# Redesigning a minibinder against a fimbrial protein

The target is a fimbrial protein from Enterobacteriaceae.

Target sequence: MKALVFFLMSTLSLAAMAYDGTVNITGSIYASSCDVDSNSQTKNIRIGDFAANSFSSVGDVQGNALLSITLNNCTAEIAGGAITFSGDADTDNTTLLALSDTSGGGNMASGVGVEVLDKDGGQIPLNSQSKPFALSEGDNTLTFYLRYMATKIPVTAGNASSVMYFDLSYQ

Starting binder: GVTLRPKRKGIPFAMVEKFKYTTEKEMEEKIAKILKKVERMVEGYESQGYDVEVDIDITLKPN

Co-folded model of the target and the binder:
């Protein structure tokens, strides 16, 4: 009798401790095949100085500044890529990057935008993906050119600054 | 001059897995199952050519 009651009492473990666990998992998913070289993370490209009266007609161009983007550690599976240059479009020609007062000093030029060209001299319209280009495993250098293009005559003299972004899409 | 900057935008994700345990062995088993789910998710995206960045924070406390 006493042994049976004692056995039942010993099976009632009333002090079981329960614990809570929480696992928070956060992150981001990227399309990736290359690293953008540290020297290509931020660039300031000087197109040049020009006289406002050197633009006679809409579509006249001045400058041919090299824009080079270096990609490192491209994977063995890489076949190609494409690039999108984005920013605020010129209101008279939406394929061009509008000038913007990046310094806050005023005195901006007007009647011009910035055109981006591929290595073959073809336009890459702003906010549109480029034609595909080949990429190889390892290091690759992408070559583009920037120039001013008249969008309204007369062009007025002033500061010709802007901000443009790039985004790479890999095959 | 034109200031050029990179723009790389990832698709963000967040998941919360909650569990209860009474022993260290039970804790380890449940955490291992959760981490295996995360591993399978990462492997799935990586097999399709994506990079995945993951941050895992584990909180354990009495209830």
């Amino acid at each position: 009798m006493k042994a049976l009651v004692f056995f039942l009492m010993s099976t009632l473990s009333l002090a079981a401790m329960a614990y809570d666990g929480t696992v928070n998992i956060t992150g981001s998913i990227y399309a990736s095949s290359c690293d953008v070289d540290s020297n290509s993370q931020t660039k300031n490209i000087r197109i040049g100085d020009f006289a406002a009266n050197s633009f006679s007609s809409v579509g006249d161009v001045q400058g041919n500044a090299l824009l080079s983007i270096t990609l490192n550690n491209c994977t063995a599976e890489i076949a190609g890529g494409a690039i999108t240059f984005s920013g605020d479009a010129d209101t008279d020609n939406t394929t061009l990057l509008a000038l913007s007062d990046t310094s806050g000093g005023g005195n901006m030029a007007s009647g011009v935008g910035v055109e981006v060209l591929d290595k073959d001299g073809g336009q890459i319209p702003l906010n549109s993906q480029s034609k595909p280009f080949a990429l190889s495993e390892g290091d690759n250098t992408l070559t583009f050119y920037l120039r001013y293009m008249a969008t309204k005559i007369p062009v007025t003299a002033g500061n010709a600054s802007s901000v443009m972004y790039f985004d790479l899409s890999y095959q | 001059g034109v200031t050029l900057r990179p723009k790389r935008k990832g698709i963000p994700f967040a998941m919360v897995e909650k569990f209860k345990y009474t022993t260290e062995k039970e804790m380890e088993e449940k955490i291992a199952k959760i981490l295996k789910k995360v591993e399978r998710m990462v492997e799935g995206y990586e097999s399709q050519g994506y990079d995945v960045e993951v941050d895992i924070d584990i909180t354990l406390k009495p209830n």

All the structures and binding outcomes here come from a model, and none has been measured.

## Across the binder's three strands

The first design makes the replacement Arg5→Lys in the binder's first strand. Arg5 lies against target Tyr165 and forms backbone hydrogen bonds with target Met164 and Phe166. Predicted binding is stronger, and this design becomes the current lead. Lysine keeps the same partners and positive charge, while binder Val2 loses touch with target Met164, so the contacts don't explain the gain.

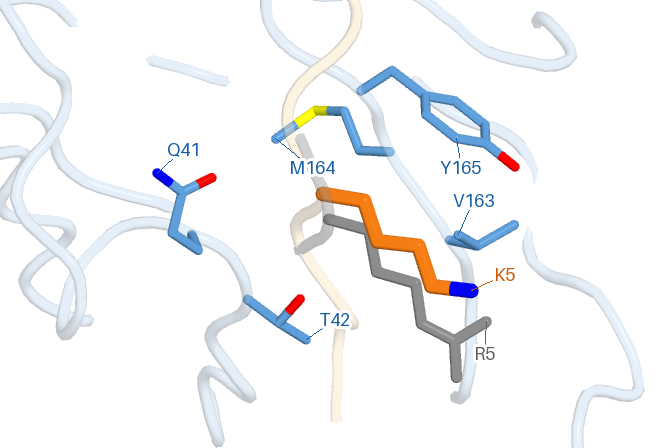
Arg5→Lys near target Met164 and Tyr165, with the old side chain gray, the new one orange and target residues blue. In every panel, a dashed line is a polar contact in that particular model; the discussion ignores those that don't recur across predictions.

In the second strand, Tyr21→Phe alters a binder residue that rests on target Tyr19 and pairs with its backbone. The prediction is level with the current lead. Phenylalanine preserves both interactions, suggesting that the hydroxyl adds little.

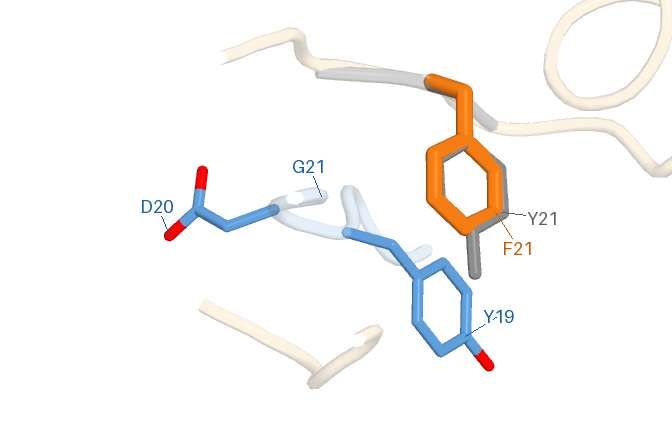
Tyr21→Phe beside target Tyr19, with the old binder overlaid on the new pose.

Val52→Ile enlarges a third-strand side chain that touches target Ile29. Predicted binding hardly changes. Isoleucine still meets Ile29, while on target Ile25, binder Phe13 gains a contact and binder Ile56 loses one. The site seems to accept an extra carbon without rewarding it.

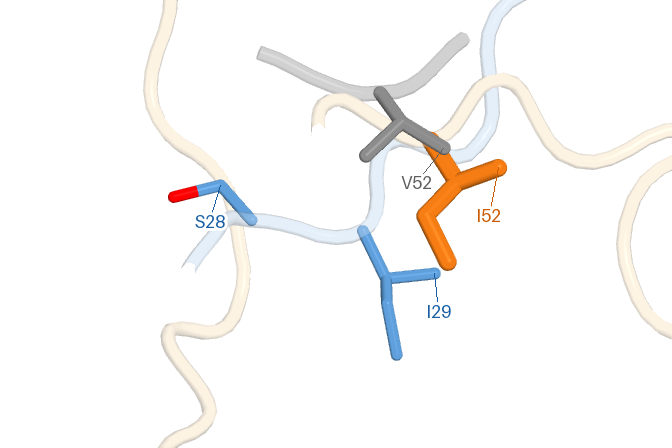
Val52→Ile near target Ser28 and Ile29.

Val52→Asp puts a charge on the same neighbor of target Ile29. This design comes out far behind in the prediction. Aspartate leaves Ile29 and only grazes target Ser28 and Tyr30, and binder Ile56 loses target Ile25. Since valine and isoleucine both work, the position probably needs a nonpolar side chain: a carboxylate is costly to shield from water.

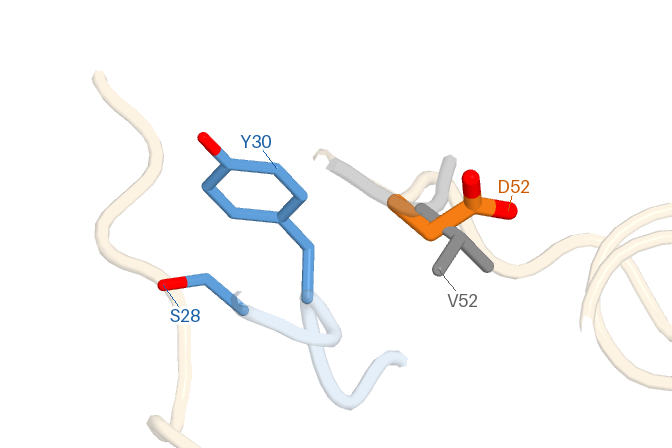
Val52→Asp near target Ser28 and Tyr30, with the old binder overlaid.

## The middle strand

Binder Met15 meets target Ile25 through both its side chain and a backbone hydrogen bond. With Met15→Glu, predicted binding stays about the same. The backbone bond survives, although Ile25 loses its packing with this side chain and with binder Ile56. The strand pairing may be what matters most here.

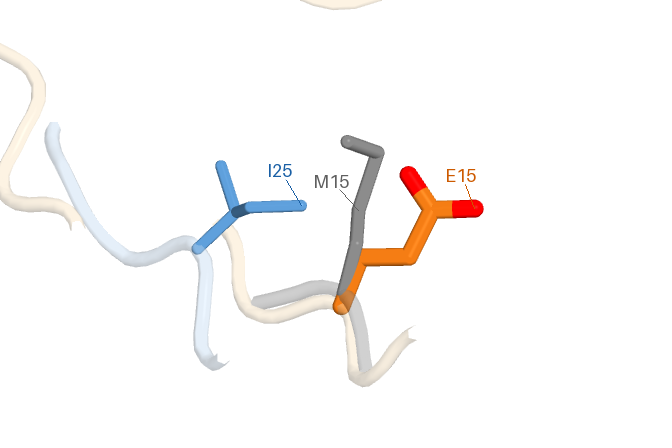
Met15→Glu beside target Ile25, with the old binder overlaid.

Next door, Ala14→Val adds bulk to a binder residue that just brushes target Ile25 and Thr26. The design ties with the current lead in the prediction. Valine now sits against Thr26, but this small added contact apparently counts for little.

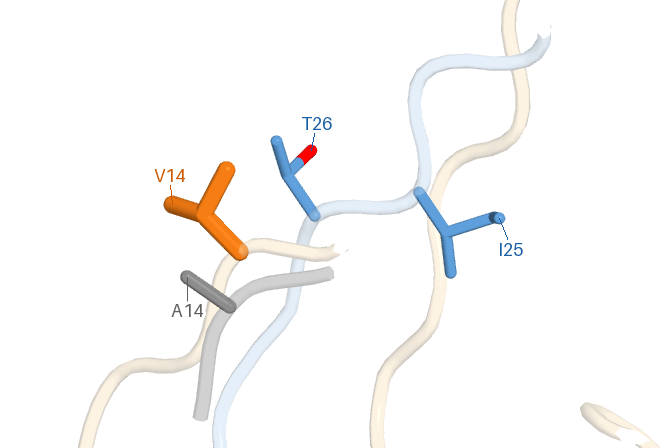
Ala14→Val near target Ile25 and Thr26.

Pro12→Ala removes a ring that makes only glancing contact with target Gly27 and Ser28. The binder is predicted to hold about as tightly as before. Alanine's contact is equally faint, and proline's rigidity seems dispensable.

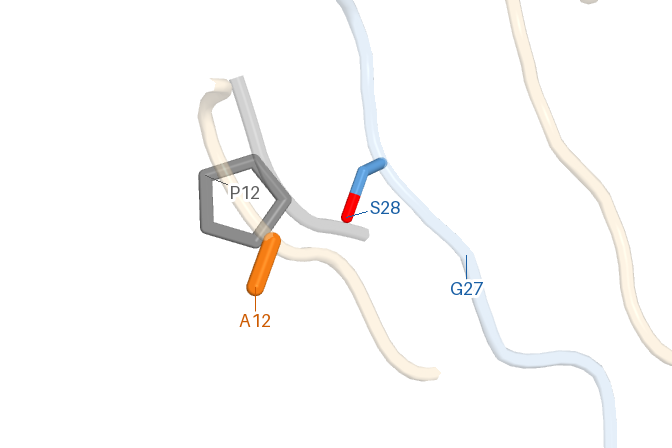
Pro12→Ala near target Gly27 and Ser28.

Binder Glu17 forms a backbone hydrogen bond with target Val23. Glu17→Val leaves predicted binding essentially unchanged. The bond remains, and binder Ile56 again slips off target Ile25. Valine generally suits strands, but a position that binds through its backbone may gain little from a different side chain.

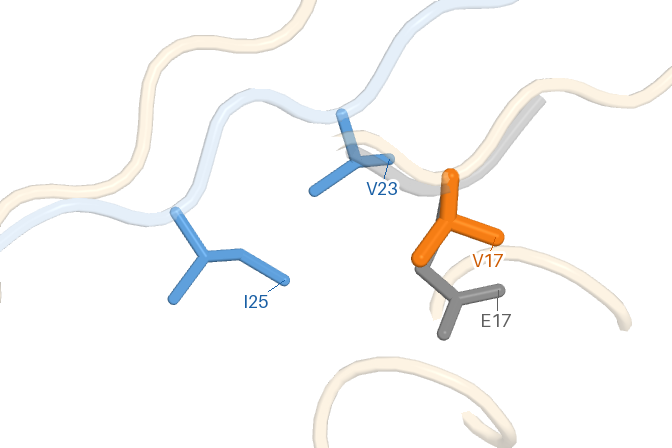
Glu17→Val near target Val23 and Ile25, with the old binder overlaid.

## Around target Asp35, Asp20 and Thr26

Asp51→Ser changes the start of the binder's third strand. Asp51 pairs with the backbone of target Tyr30, hydrogen-bonds to target Ser32 and sits close to target Asp35. The design is predicted to bind more tightly and takes over as the current lead, carrying Lys5 with it. Serine keeps the backbone pairing but gives up the Ser32 bond. Removing the repulsion between two nearby negative charges probably outweighs that loss.

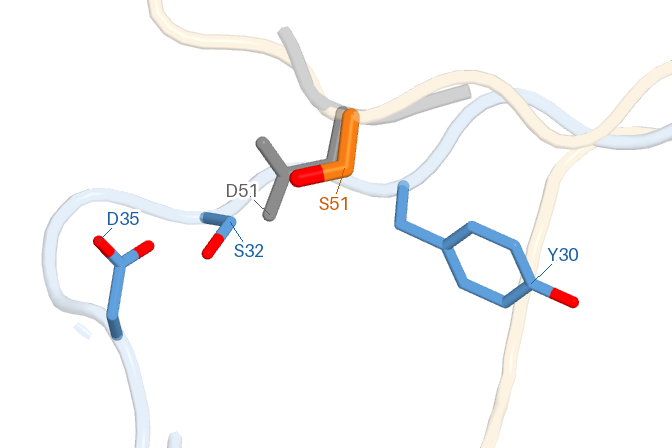
Asp51→Ser near target Tyr30, Ser32 and Asp35.

Binder Lys20 forms a salt bridge with target Asp20. Lys20→Arg comes out even in the prediction. Arginine maintains the bridge, so either positive group appears to serve.

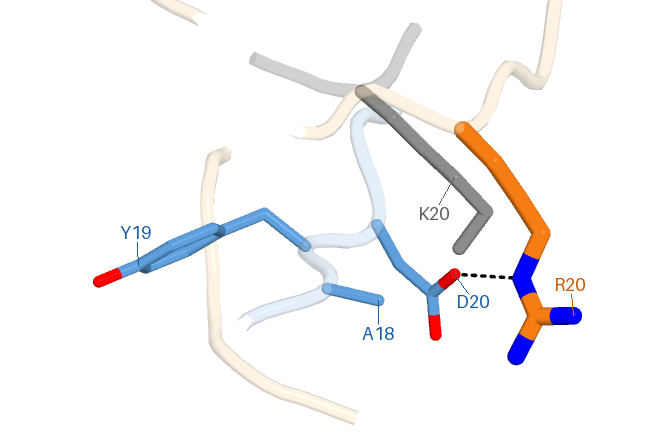
Lys20→Arg near target Tyr19 and Asp20.

Tyr21→Glu trades the binder ring lying on target Tyr19 for an acid. This is expected to be a weaker binder. The backbone bond holds, but position 21 no longer packs against Tyr19, and binder Phe19 loses target Val23. New contacts from binder Met27 to Tyr19 and binder Lys20 to target Asp20 do not appear to compensate. Given that phenylalanine is tolerated, the ring is the likely contributor.

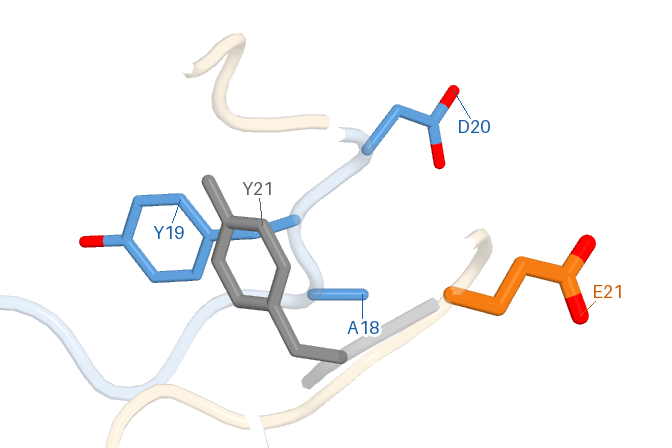
Tyr21→Glu near target Tyr19 and Asp20, with the old binder overlaid.

In the binder's third strand, Asp55→Val removes the charge from a residue whose backbone pairs with target Thr26. Predicted binding holds steady. The pairing persists, though binder Ile56 loses target Ile25. Unlike position 51, this one shows no close like charge on the target, which may be why neutralizing it brings nothing.

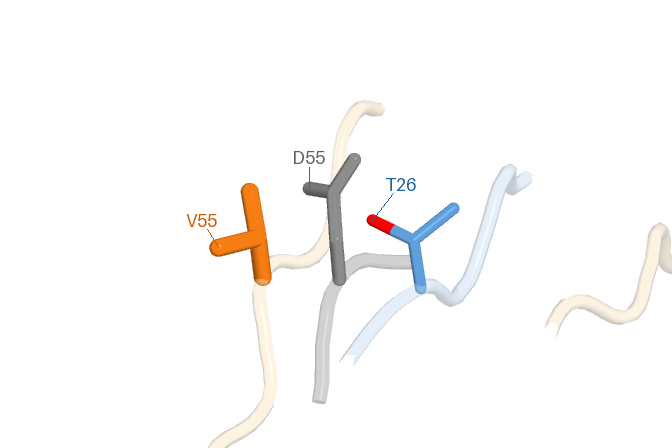
Asp55→Val beside target Thr26.

## The first and third strands

Binder Val2 nestles against target Val114 and Leu146, with its backbone bonded to target Ile45. Val2→Thr is predicted to bind much more weakly. Threonine keeps Ile45 and Leu146 and adds a hydrogen bond to target Ser162, but it loses Val114, and binder Gly1 loses its backbone bond to target Ala160. The two side chains are nearly the same shape, so the likely cost is a polar hydroxyl in a hydrophobic pocket.

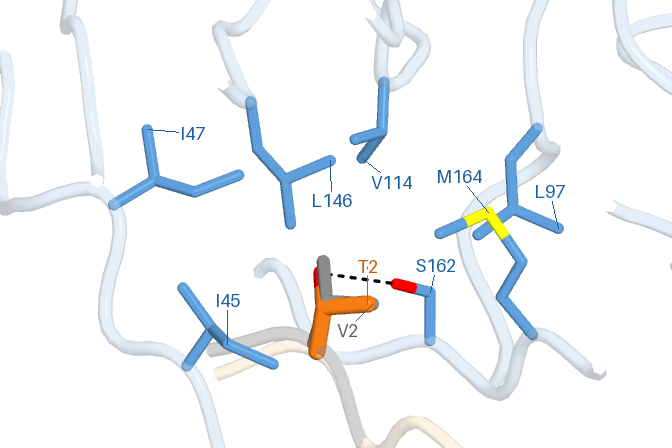
Val2→Thr among target Ile45, Val114, Leu146 and Ser162.

Asp55→Glu lengthens the binder acid that pairs with the backbone of target Thr26. The prediction shows no real difference. Glutamate makes the same bond, and with valine also tolerated, this position seems to contribute mainly its backbone.

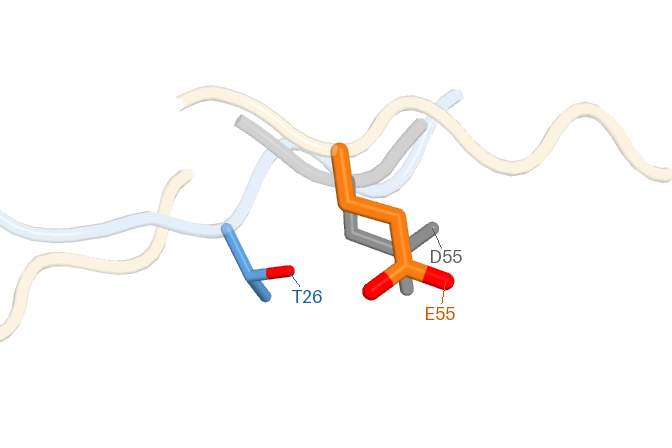
Asp55→Glu beside target Thr26.

Binder Leu4 reaches among target Leu67, Ile69, Phe85, Met164 and Phe166, while its backbone bonds to target Lys43. With Leu4→Met, predicted binding is far weaker. Methionine retains all of these except Ile69. Being hydrophobic is apparently not enough: branched leucine probably fills this pocket better than a slender, flexible chain does.

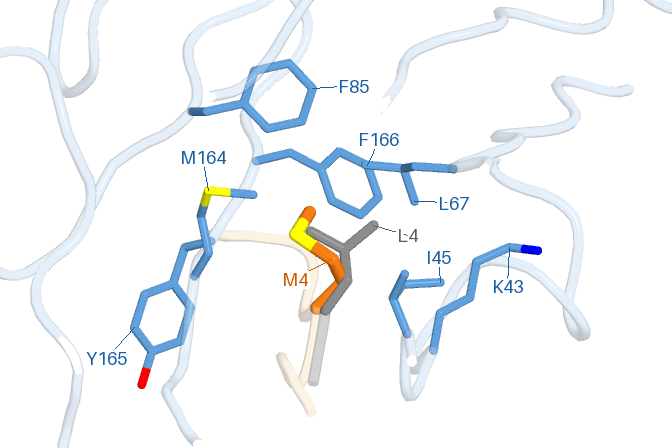
Leu4→Met among target Leu67, Phe85, Met164 and Phe166.

Glu53→Thr shortens a binder side chain that lies on target Tyr30 and hydrogen-bonds to it, at a position paired with the backbone of target Ser28. The design comes out neither ahead nor behind in the prediction. Threonine keeps the packing and pairing, and exchanges the Tyr30 hydrogen bond for one to the Ser28 backbone, plausibly an even trade.

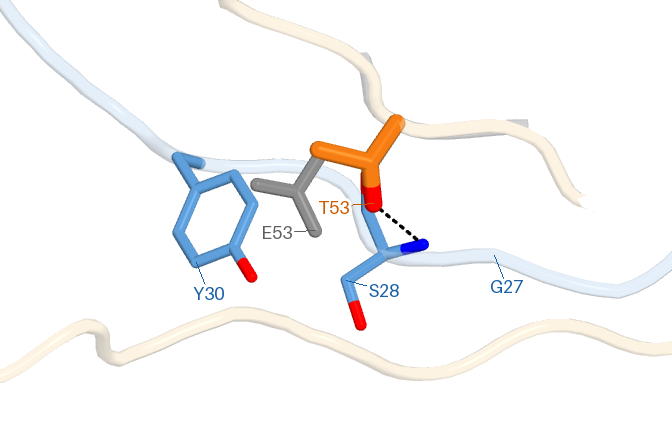
Glu53→Thr near target Ser28 and Tyr30.

## Beside target Phe166 and Asp20

Just past the first strand, binder Lys7 runs along target Tyr165 and forms a backbone bond with target Phe166. Lys7→Ile comes out behind in the prediction. Both interactions remain, so the contacts leave the drop unexplained. A side chain branched so near the backbone may suit this loop less well.

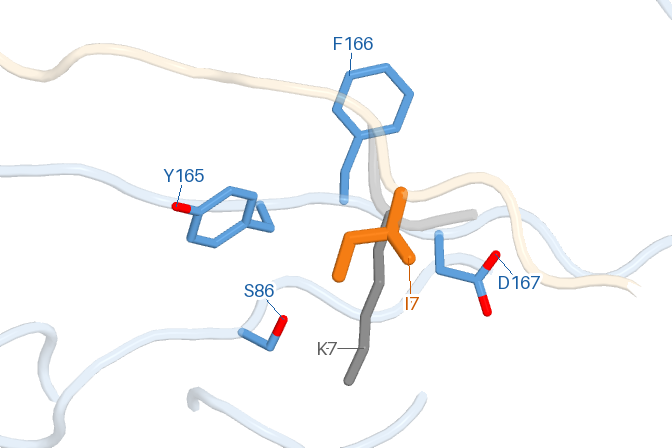
Lys7→Ile near target Tyr165, Phe166 and Asp167.

Pro6→Tyr changes the end of the binder's first strand, where proline touches target Gln41 and Phe166. The result is expected to be a stronger binder and becomes the current lead. Tyrosine keeps both contacts, reaches target Val36 and forms a backbone hydrogen bond with Gln41. Elsewhere, binder Lys9 gains a backbone hydrogen bond to target Asp167, while binder Gly1 loses its bond to target Ala160. Proline has no backbone NH to donate, so tyrosine probably helps both by extending the strand pairing and by covering more surface.

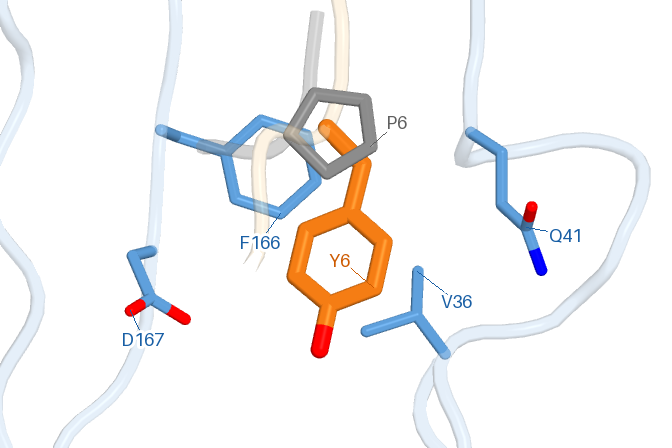
Pro6→Tyr among target Val36, Gln41, Phe166 and Asp167.

Binder Lys61, in the third strand, pairs with the backbone of target Asp20. After Lys61→Gln, predicted binding is much the same. Glutamine keeps that bond, and since the lysine makes no salt bridge with Asp20, its charge was probably doing little.

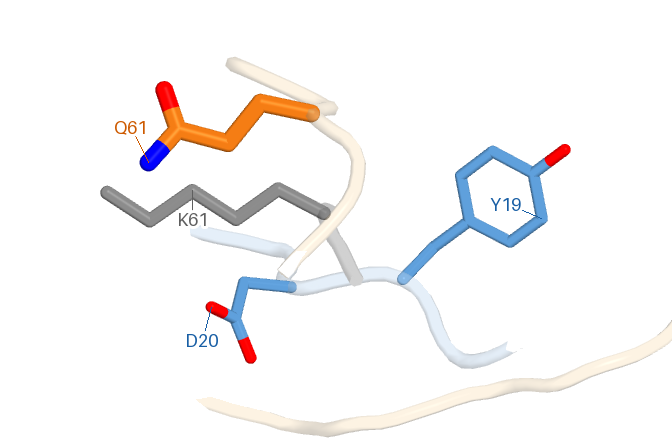
Lys61→Gln near target Tyr19 and Asp20.

## The whole interface

The best design overall combines Arg5→Lys, Asp51→Ser and Pro6→Tyr. It is predicted to bind far more tightly than the starting binder, and its interface is modelled with confidence.

Final binder: GVTLKYKRKGIPFAMVEKFKYTTEKEMEEKIAKILKKVERMVEGYESQGYSVEVDIDITLKPN

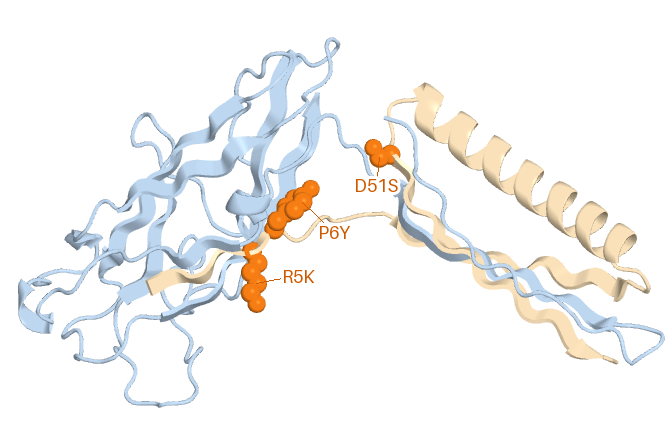
The final complex, with the target pale blue, the binder pale orange and the side chains that differ from the start as orange spheres.

The predictions favor a binder that pairs backbone to backbone with the target. Its first strand runs between target residues 41–45 and 162–166, and its second and third strands flank the target stretch from Tyr19 to Tyr30.

In the first strand, they favor nonpolar valine at binder position 2 and leucine at position 4, where even threonine and methionine, respectively, are costly. Tyrosine at 6 offers a ring and a backbone NH, and lysine is preferred to arginine at 5 and to isoleucine at 7. Elsewhere they favor an aromatic ring at binder position 21 against target Tyr19, valine or isoleucine at 52 by target Ile29, and neutral serine at 51. Either lysine or arginine at 20 can bridge to target Asp20.

Binder positions 12, 14, 15, 17, 53, 55 and 61 tolerate the replacements tried, with no predicted gain. The things to avoid are polar or ill-fitting side chains in the first strand's pockets, proline where the backbone could pair, and acids at 21, at 52 or next to target Asp35.